# Mutations in a nanobody designed against bacterial thioredoxin

The starting design is a nanobody that lays its CDR3 along surface loops of bacterial thioredoxin, with CDR1, CDR2 and part of the framework covering an adjacent patch. All structures and mutational effects are computed, and none is measured experimentally.

Target sequence: MAKIELTKENFAQEVLQSDKPVLIDFWASWCGPCKMLSPVIDQLAEEAVDFKVASVDTEDQMDLAVSHNITSIPCLVVYKDGKEVNRSVGFIPKEKILELVNA

Starting nanobody sequence: QVQLQESGGGLVQAGGSLRLSCAASGSNFRIKPAGWYRQAPGKQRELVAVIRSGRTKYADSVKGRFTISRDNAKNTVYLQMDSLRPEDTAVYYCNAWINRGDGTLYWGQGTQVTVSS

Structure prediction before any mutation:
């Protein structure tokens, strides 16, 4: 499954109306820990069957970060049934990300 | 500690101009994507302008009248507001991502802009 690039315009369709859980990575290219997390997120996007993997470039989509009260990046947010159910700030390894999605 | 401080607000007649400044206090950091938001009494906070990597975005209601700019040497973001209207009356807040290895979003305390008819 390809990683979904979220914008203010597609957020509702891709996240709020999703029939699967959605893992969202809020990131920026100048953020060192975000760059460490990026290959893990890409791997999850390729492997995922039961959930969607998406990202928000906070440099491009600052208003999405603001509306989610994202104050530190990287930040992982999990949506289920149109509602945020979990979040985690900072780098975490793949196993912890899967726990975040499945909790 | 990093703090953002807005200045340049005040009372101005319709058609006038103001220039808001948002200065980051602290040491040895660079402002990353930065924005101006505003909140009128009884209304939700709304985006006014964002500047990132030499690119800008504006709310439709301010396009052609407001200009966001940045001086990285001074860690300061500006909002030039021309052709002001009473509808522009609000508290204006700046925010910015501050790069200190990871990224943290900071908000200023706000500056009042009042546009009289």
């Amino acid at each position: 499954m390809a990683k979904i690039e979220l914008t203010k315009e597609n957020f509702a369709q891709e996240v709020l109306q999703s029939d699967k859980p959605v893992l969202i990575d809020f990131w920026a290219s100048w953020c060192g820990p975000c760059k460490m997390l990026s290959p893990v997120i890409d791997q999850l996007a390729e492997e995922a069957v039961d959930f969607k993997v998406a990202s928000v470039d906070t440099e491009d989509q600052m208003d999405l970060a603001v509306s989610h009260n994202i104050t530190s990046i990287p930040c992982l947010v999990v949506y289920k049934d149109g509602k945020e159910v979990n979040r985690s700030v900072g780098f975490i390894p793949k196993e912890k990300i899967l726990e975040l999605v499945n909790a | 500690q990093v703090q953002l401080q807005e200045s340049g607000g005040g009372l101005v007649q319709a058609g006038g101009s103001l220039r808001l400044s948002c200065a980051a206090s602290g040491s040895n950091f660079r402002i990353k994507p930065a924005g101006w938001y505003r909140q009128a009494p009884g209304k939700q906070r709304e985006l006014v302008a964002v500047i990132r990597s030499g690119r800008t975005k504006y709310a439709d209601s301010v396009k052609g009248r407001f200009t966001i700019s940045r001086d990285n040497a001074k860690n300061t973001v500006y909002l030039q507001m021309d052709s002001l209207r009473p509808e522009d009356t609000a508290v204006y807040y700046c925010n910015a991502w501050i790069n200190r290895g990871d990224g943290t979003l900071y908000w200023g305390q706000g500056t009042q802009v009042t546009v009289s008819s």

Numbering is sequential along each chain and follows no antibody scheme. Binder Gly101, Gly103 and Leu105 form backbone-to-backbone hydrogen bonds with target Gly32, Ile73 and Thr71, respectively. Binder Lys32, Pro33, Trp97 and Asn99 gather around target Trp30, and Trp97 also reaches target Thr58 and the Ile70–Ile73 loop. Binder Arg52 forms a salt bridge with target Asp60. On a target helix, Met62 meets binder Pro33, Val50 and Asn95, while Val66 meets framework Tyr37 and Trp107.

Each variant is built on, and compared with, the best design so far, termed the incumbent.

## 1. Leu105→Ile

Leu105→Ile in CDR3 is predicted to destabilize the complex. Leucine rests against target Thr71 and pairs with its backbone, whereas the isoleucine variant cannot be placed reliably on the target. Branching next to the main chain may disturb this pairing. The starting design remains the incumbent.

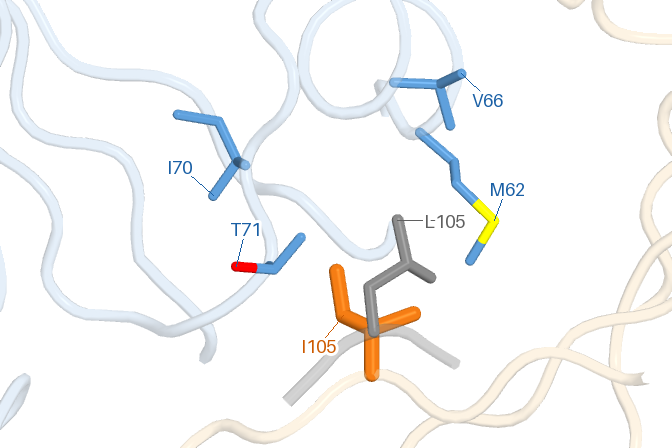
Leu105→Ile near target Met62, Val66, Ile70 and Thr71, with the old side chain in gray, the new one in orange and target residues in blue. Here and below, any dashes link polar atoms that lie close in one sampled model; the text goes by what most predictions agree on, which may be fewer bonds.

## 2. Thr104→Pro

For Thr104→Pro in CDR3, the predicted consequence is a loss in complex formation. Threonine only grazes target Thr71 and Ser72, and the variant has no dependable binding geometry. Proline restricts the backbone, which may distort the hydrogen-bonded binder residues on either side. Thr104 is retained.

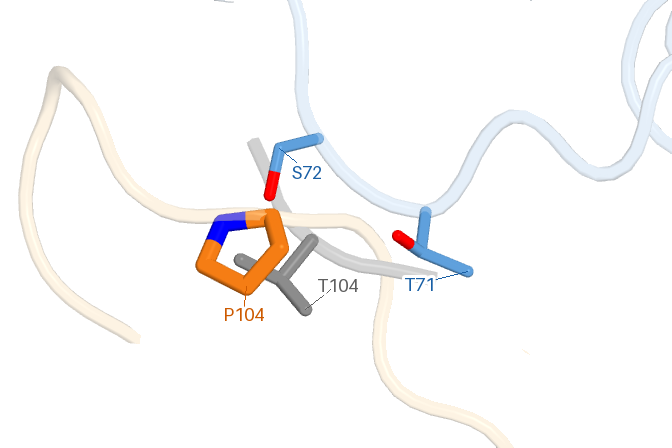
Thr104→Pro beside target Thr71 and Ser72.

## 3. Asn99→Gln

Asn99→Gln in CDR3 is expected to improve binding greatly. Asparagine lies against target Trp30; glutamine keeps that contact and adds a hydrogen bond to the Trp30 backbone. The extra methylene probably brings the same amide chemistry within reach of a partner. This variant becomes the incumbent.

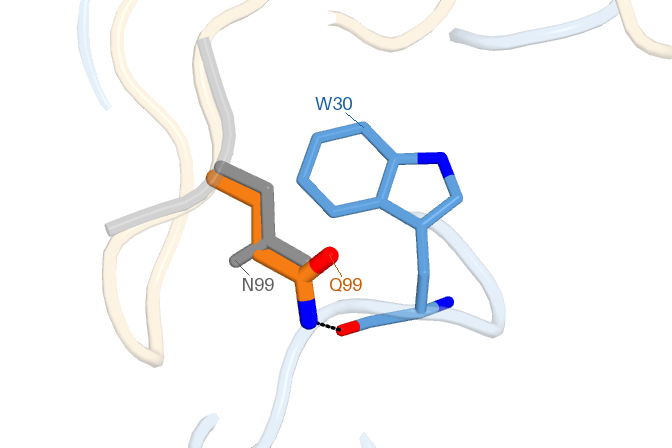
Asn99→Gln beside target Trp30.

## 4. Ser53→Val and Gly103→Ser

The variant combining Ser53→Val in CDR2 with Gly103→Ser in CDR3 is predicted to bind much less strongly. In the incumbent, Ser53 hydrogen-bonds to target Glu59 and Gly103 pairs with the backbone of target Ile73. The variant's placement is uncertain. Valine lacks the bonding hydroxyl, and a side chain at 103 may crowd the loop, but the effects cannot be separated. Neither mutation is kept.

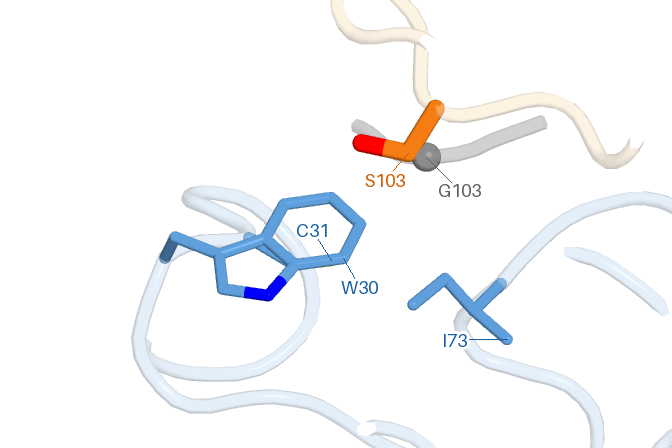
Gly103→Ser with target Trp30, Cys31 and Ile73.

## 5. Arg100→Leu

Arg100→Leu in CDR3 strongly destabilizes the modelled complex. Neither residue contacts the target consistently. Elsewhere, binder Gly101 loses its backbone bond to target Gly32, while binder Trp97 gains packing against target Met62 and Ser72. An indirect change in loop shape is possible, although these contacts do not explain so large a loss. Arg100 stays.

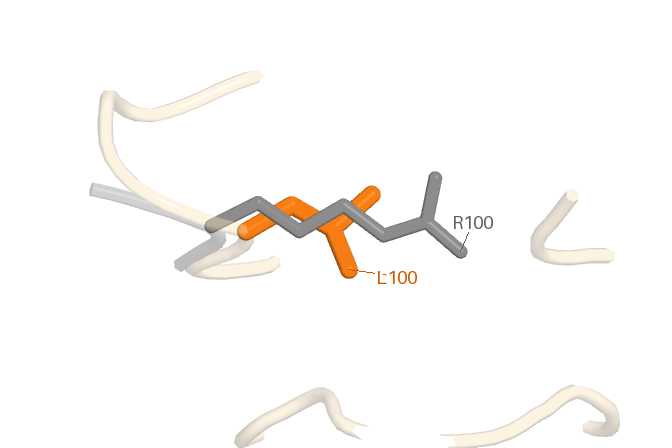
Arg100→Leu, with no target residue near enough to be shown.

## 6. Pro33→Ala

For Pro33→Ala in the binder's CDR1, the computed consequence is a large gain in complex formation. Proline contacts target Trp30 and Glu59, and alanine keeps only Glu59. However, binder Trp97 acquires a hydrogen bond to the backbone of target Thr58. Removing the proline ring may let the indole settle into a better position, outweighing the lost packing. Ala33 joins Gln99 in the incumbent.

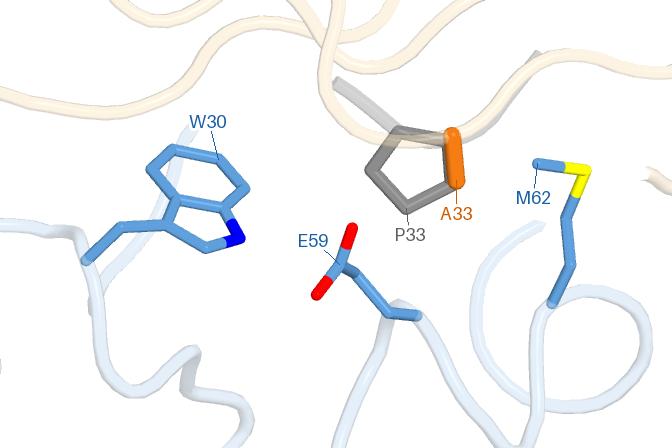
Binder Pro33→Ala with target Trp30, Glu59 and Met62.

## 7. Lys32→Val

Lys32→Val in CDR1 is expected to weaken binding markedly. Like lysine, valine touches target Trp30, and it also reaches target Glu59, which gains a hydrogen bond from binder Ser53. Yet binder Ala33 loses contact with Glu59, and binder Trp97 with target Ile70 and Thr71. The short, branched side chain appears to gain local contact at its neighbours' expense. Lys32 is retained.

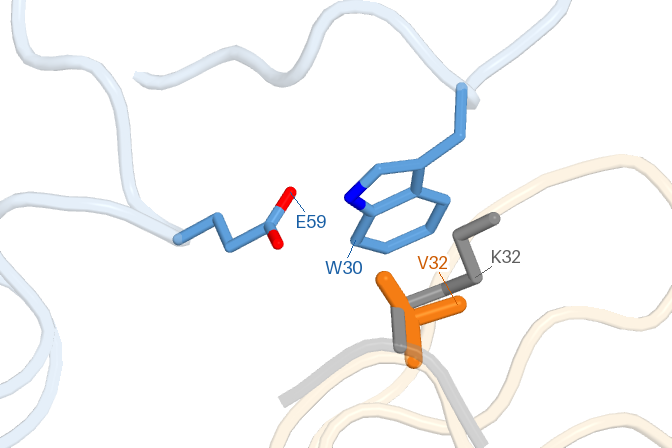
Lys32→Val beside target Trp30 and Glu59.

## 8. Asn95→Gln

The Asn95→Gln variant, altered at the base of CDR3, is predicted to bind far less strongly. Asparagine makes only marginal contact with target Met62 and Val66 in the incumbent, and no reliable complex emerges with glutamine. The lengthening that helps at position 99 may find no room here. The incumbent stands.

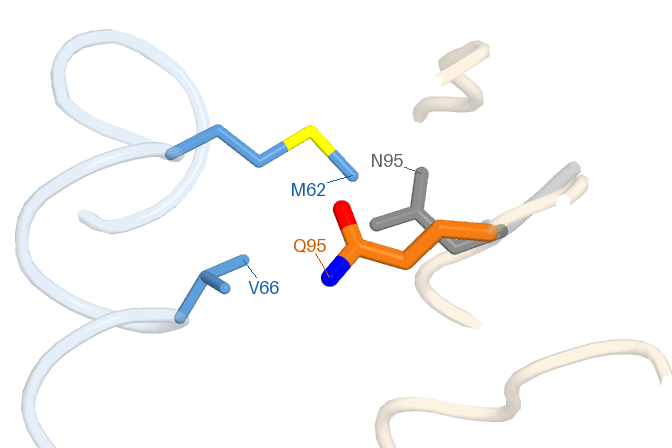
Asn95→Gln near target Met62 and Val66.

## 9. Ile31→Leu and Asp102→Ser

Together, Ile31→Leu in CDR1 and Asp102→Ser in CDR3 are predicted to stabilize the complex. Binder position 31 has no persistent target contact before or after, and serine rests on target Pro33 as aspartate does.

The contact changes lie elsewhere. The backbone of binder Ala33 now hydrogen-bonds to target Glu59, binder Arg52 adds a salt bridge to target Asp57, and binder Lys57 bonds to the backbone of target Asp60. Binder Trp97 loses contact with target Ile70. A small repositioning toward the acidic patch may explain the gain, which cannot be assigned to either mutation alone. Both are carried forward.

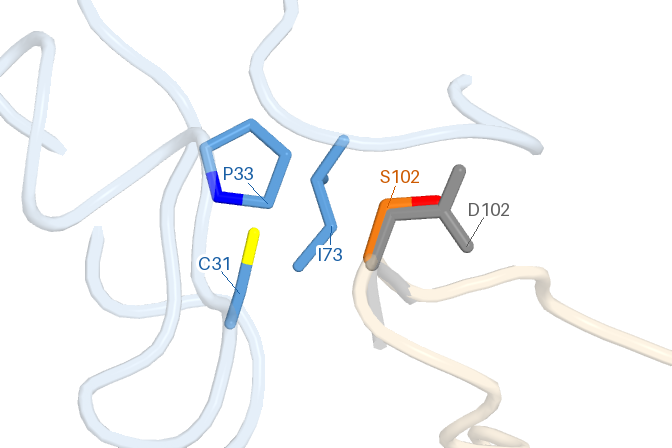
Asp102→Ser with target Cys31, Pro33 and Ile73.

## 10. Gly35→Leu

Gly35→Leu in CDR1 brings a large predicted loss in complex formation. Glycine scarcely reaches target Met62, whereas leucine packs against it. Binder Val50 loses its own Met62 contact, and the hydrogen bonds from binder Ala33 to target Glu59 and from binder Tyr37 to target Asp63 disappear, although binder Ser53 gains one to Glu59. The added bulk probably displaces well-seated neighbours. Gly35 stays.

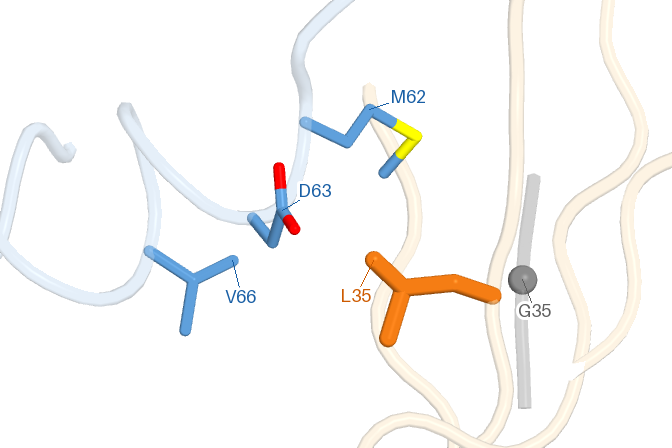
Gly35→Leu near target Met62, Asp63 and Val66.

## 11. Gly103→Arg

Gly103→Arg in CDR3 is expected to weaken binding substantially. Arginine preserves the backbone pairing with target Ile73, adds a further hydrogen bond to that backbone, and lies against target Trp30, Cys31, Pro33 and Ile73. Meanwhile, binder Gly101 loses its bond to target Gly32, and binder Ser102 leaves target Pro33. Despite its new contacts, the side chain may wedge the CDR3 tip away from the target. Gly103 is retained.

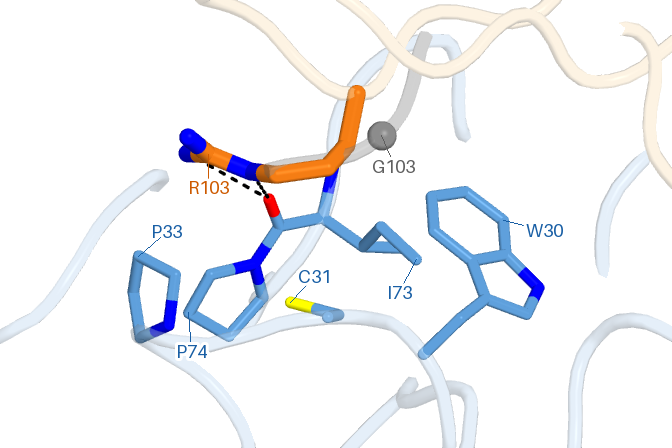
Gly103→Arg among target Trp30, Cys31, Pro33, Ile73 and Pro74.

## 12. Gly101→Met

The Gly101→Met variant is predicted to bind about as strongly as the incumbent. This CDR3 glycine bonds to the backbone of target Gly32, whereas methionine only brushes target Gly32 and Pro33. The bond thus seems dispensable, and its loss alone is unlikely to explain variants 5 and 11. The mutation is not adopted.

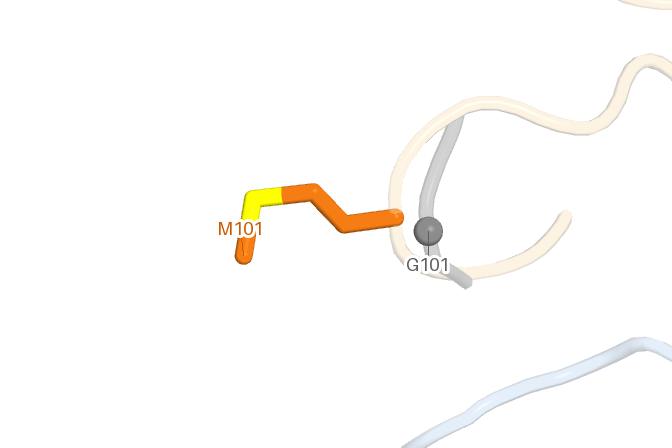
Gly101→Met, with no target residue close enough to be drawn.

## 13. Lys32→Leu

Lys32→Leu in CDR1 greatly destabilizes the modelled complex. Leucine maintains the contact with target Trp30, but binder Trp97 and Gly101 lose their hydrogen bonds to target Thr58 and Gly32, respectively. As with valine, hydrophobic contact alone appears insufficient, and the disturbance spreads to Trp97. The incumbent is unchanged.

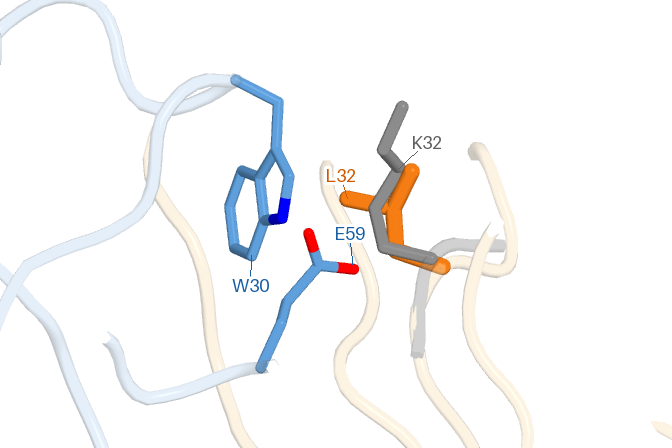
Lys32→Leu beside target Trp30 and Glu59.

## 14. Lys32→Arg

Lys32→Arg makes essentially no predicted difference to complex formation. Arginine lies against target Trp30 as lysine does, and other contacts persist. Both residues are long and positively charged, features that may suit an aromatic ring next to an acidic patch. The incumbent keeps lysine.

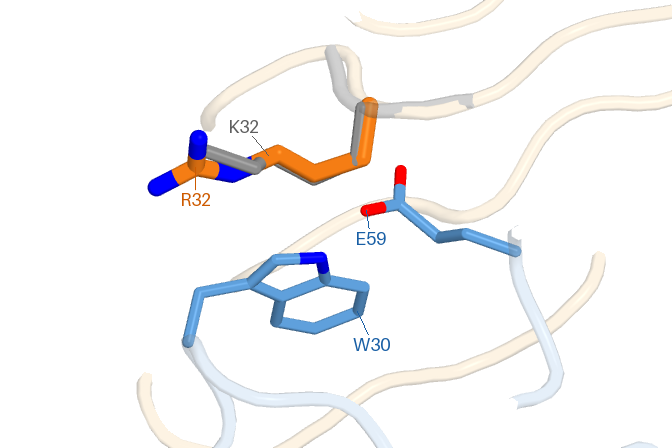
Lys32→Arg beside target Trp30 and Glu59.

## 15. Gly103→Ser and Leu105→Ile

Combining Gly103→Ser and Leu105→Ile in CDR3 is expected to weaken binding severely. The original residues pair with the backbones of target Ile73 and Thr71, and the variant finds no well-defined position on the target. Both mutations may strain this paired segment. Leu105→Ile is unfavourable alone in variant 1, but the share due to serine is not isolated. Neither is kept.

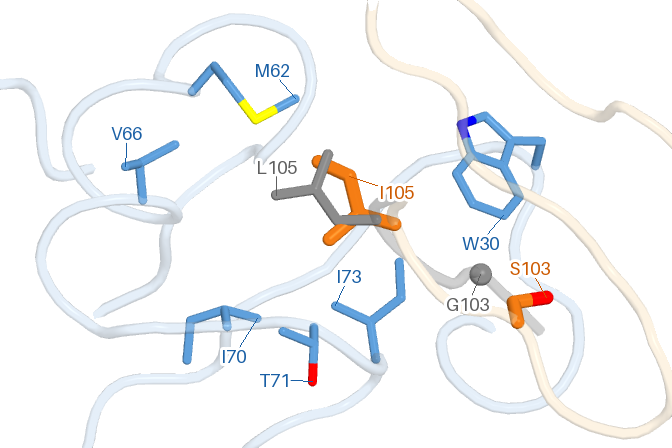
Gly103→Ser and Leu105→Ile with target Trp30, Met62, Val66, Ile70, Thr71 and Ile73.

## 16. Lys32→Asp

The Lys32→Asp variant is predicted to bind much less strongly. Lysine packs against target Trp30, but with aspartate the complex is too uncertain for contacts to be assigned. A short, negatively charged side chain probably covers the ring poorly and may be repelled by nearby target Glu59. Lys32 stays.

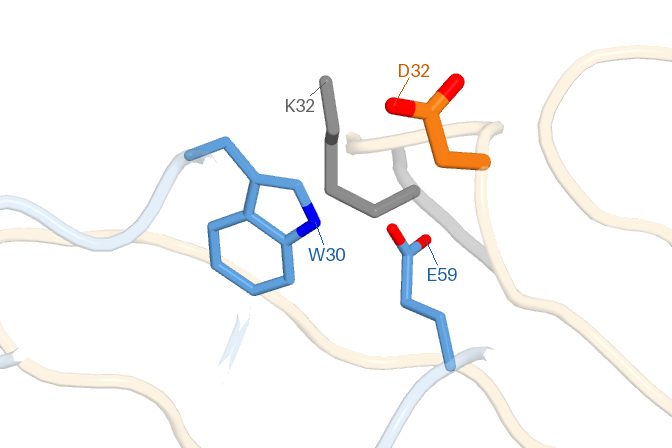
Lys32→Asp near target Trp30 and Glu59, with the variant superimposed on the earlier design's pose.

## 17. Gly35→Ser and Gly103→Lys

Gly35→Ser in CDR1 together with Gly103→Lys in CDR3 is predicted to destabilize the complex strongly. Serine turns a marginal contact with target Met62 into packing. Lysine keeps the backbone bond to target Ile73 and adds packing against target Trp30, Cys31, Pro33 and Ile73. Binder Gly101 and Ser102 lose their respective contacts with target Gly32 and Pro33. The resemblance to Gly103→Arg suggests crowding at 103, although serine may contribute. Neither mutation is adopted.

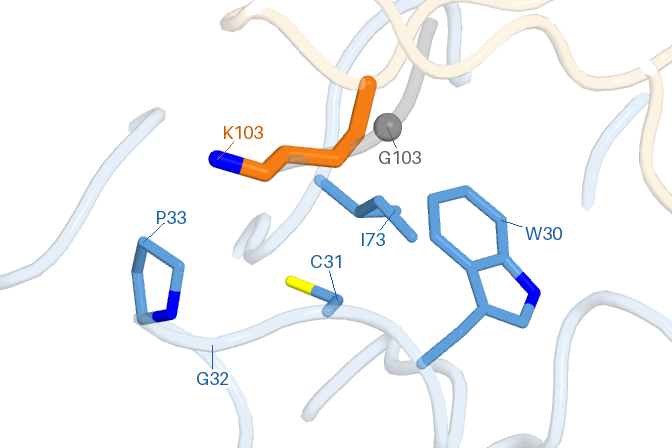
Gly103→Lys among target Trp30, Cys31, Gly32, Pro33 and Ile73.

## The final design

The best design overall is variant 9, which carries Ile31→Leu, Pro33→Ala, Asn99→Gln and Asp102→Ser. Its interface is modelled with confidence, and its predicted binding is far better than that of the starting design.

Final nanobody sequence: QVQLQESGGGLVQAGGSLRLSCAASGSNFRLKAAGWYRQAPGKQRELVAVIRSGRTKYADSVKGRFTISRDNAKNTVYLQMDSLRPEDTAVYYCNAWIQRGSGTLYWGQGTQVTVSS

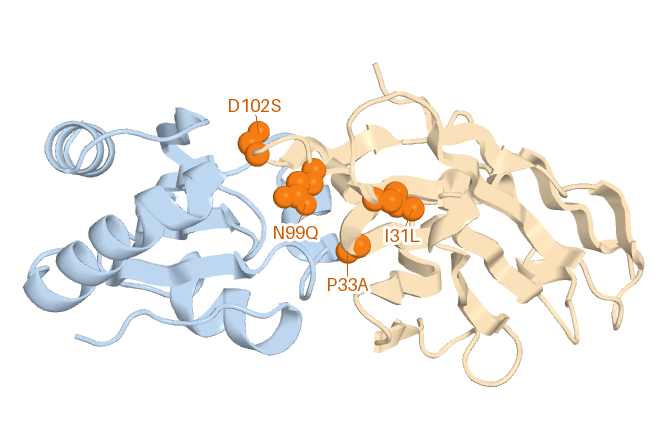
The whole final complex, with the target in pale blue, the binder in pale orange and side chains that differ from the start as orange spheres.

## What the predictions favour for this target

The predictions favour a CDR3 that runs close to the target's exposed backbone, with binder Gly103 and Leu105 paired to target Ile73 and Thr71. Around target Trp30, they favour the large aromatic Trp97, a glutamine at 99 long enough to reach the backbone, and a long, positive lysine or arginine at binder position 32. Alanine is preferred to proline at binder position 33, apparently because it helps Trp97 bond to target Thr58.

The acidic patch of target Asp57, Glu59 and Asp60 is matched by positive charges and hydrogen-bond donors from binder Arg52, Lys57 and the Ala33 backbone. The target helix bearing Met62, Asp63 and Val66 is covered largely by aromatic and aliphatic binder residues, including Tyr37, Leu47, Val50 and Trp107. The roles of unmutated residues, Trp97 among them, rest on modelled contacts alone.

In the binder, the predictions disfavour long side chains at 103, leucine at 35 or 100, glutamine at 95, proline at 104, isoleucine at 105, and valine, leucine or aspartate at 32. Filling apparent space with a larger side chain tends to cost neighbouring contacts, whereas the favoured changes are modest ones accompanied by new hydrogen bonds to the target's backbone.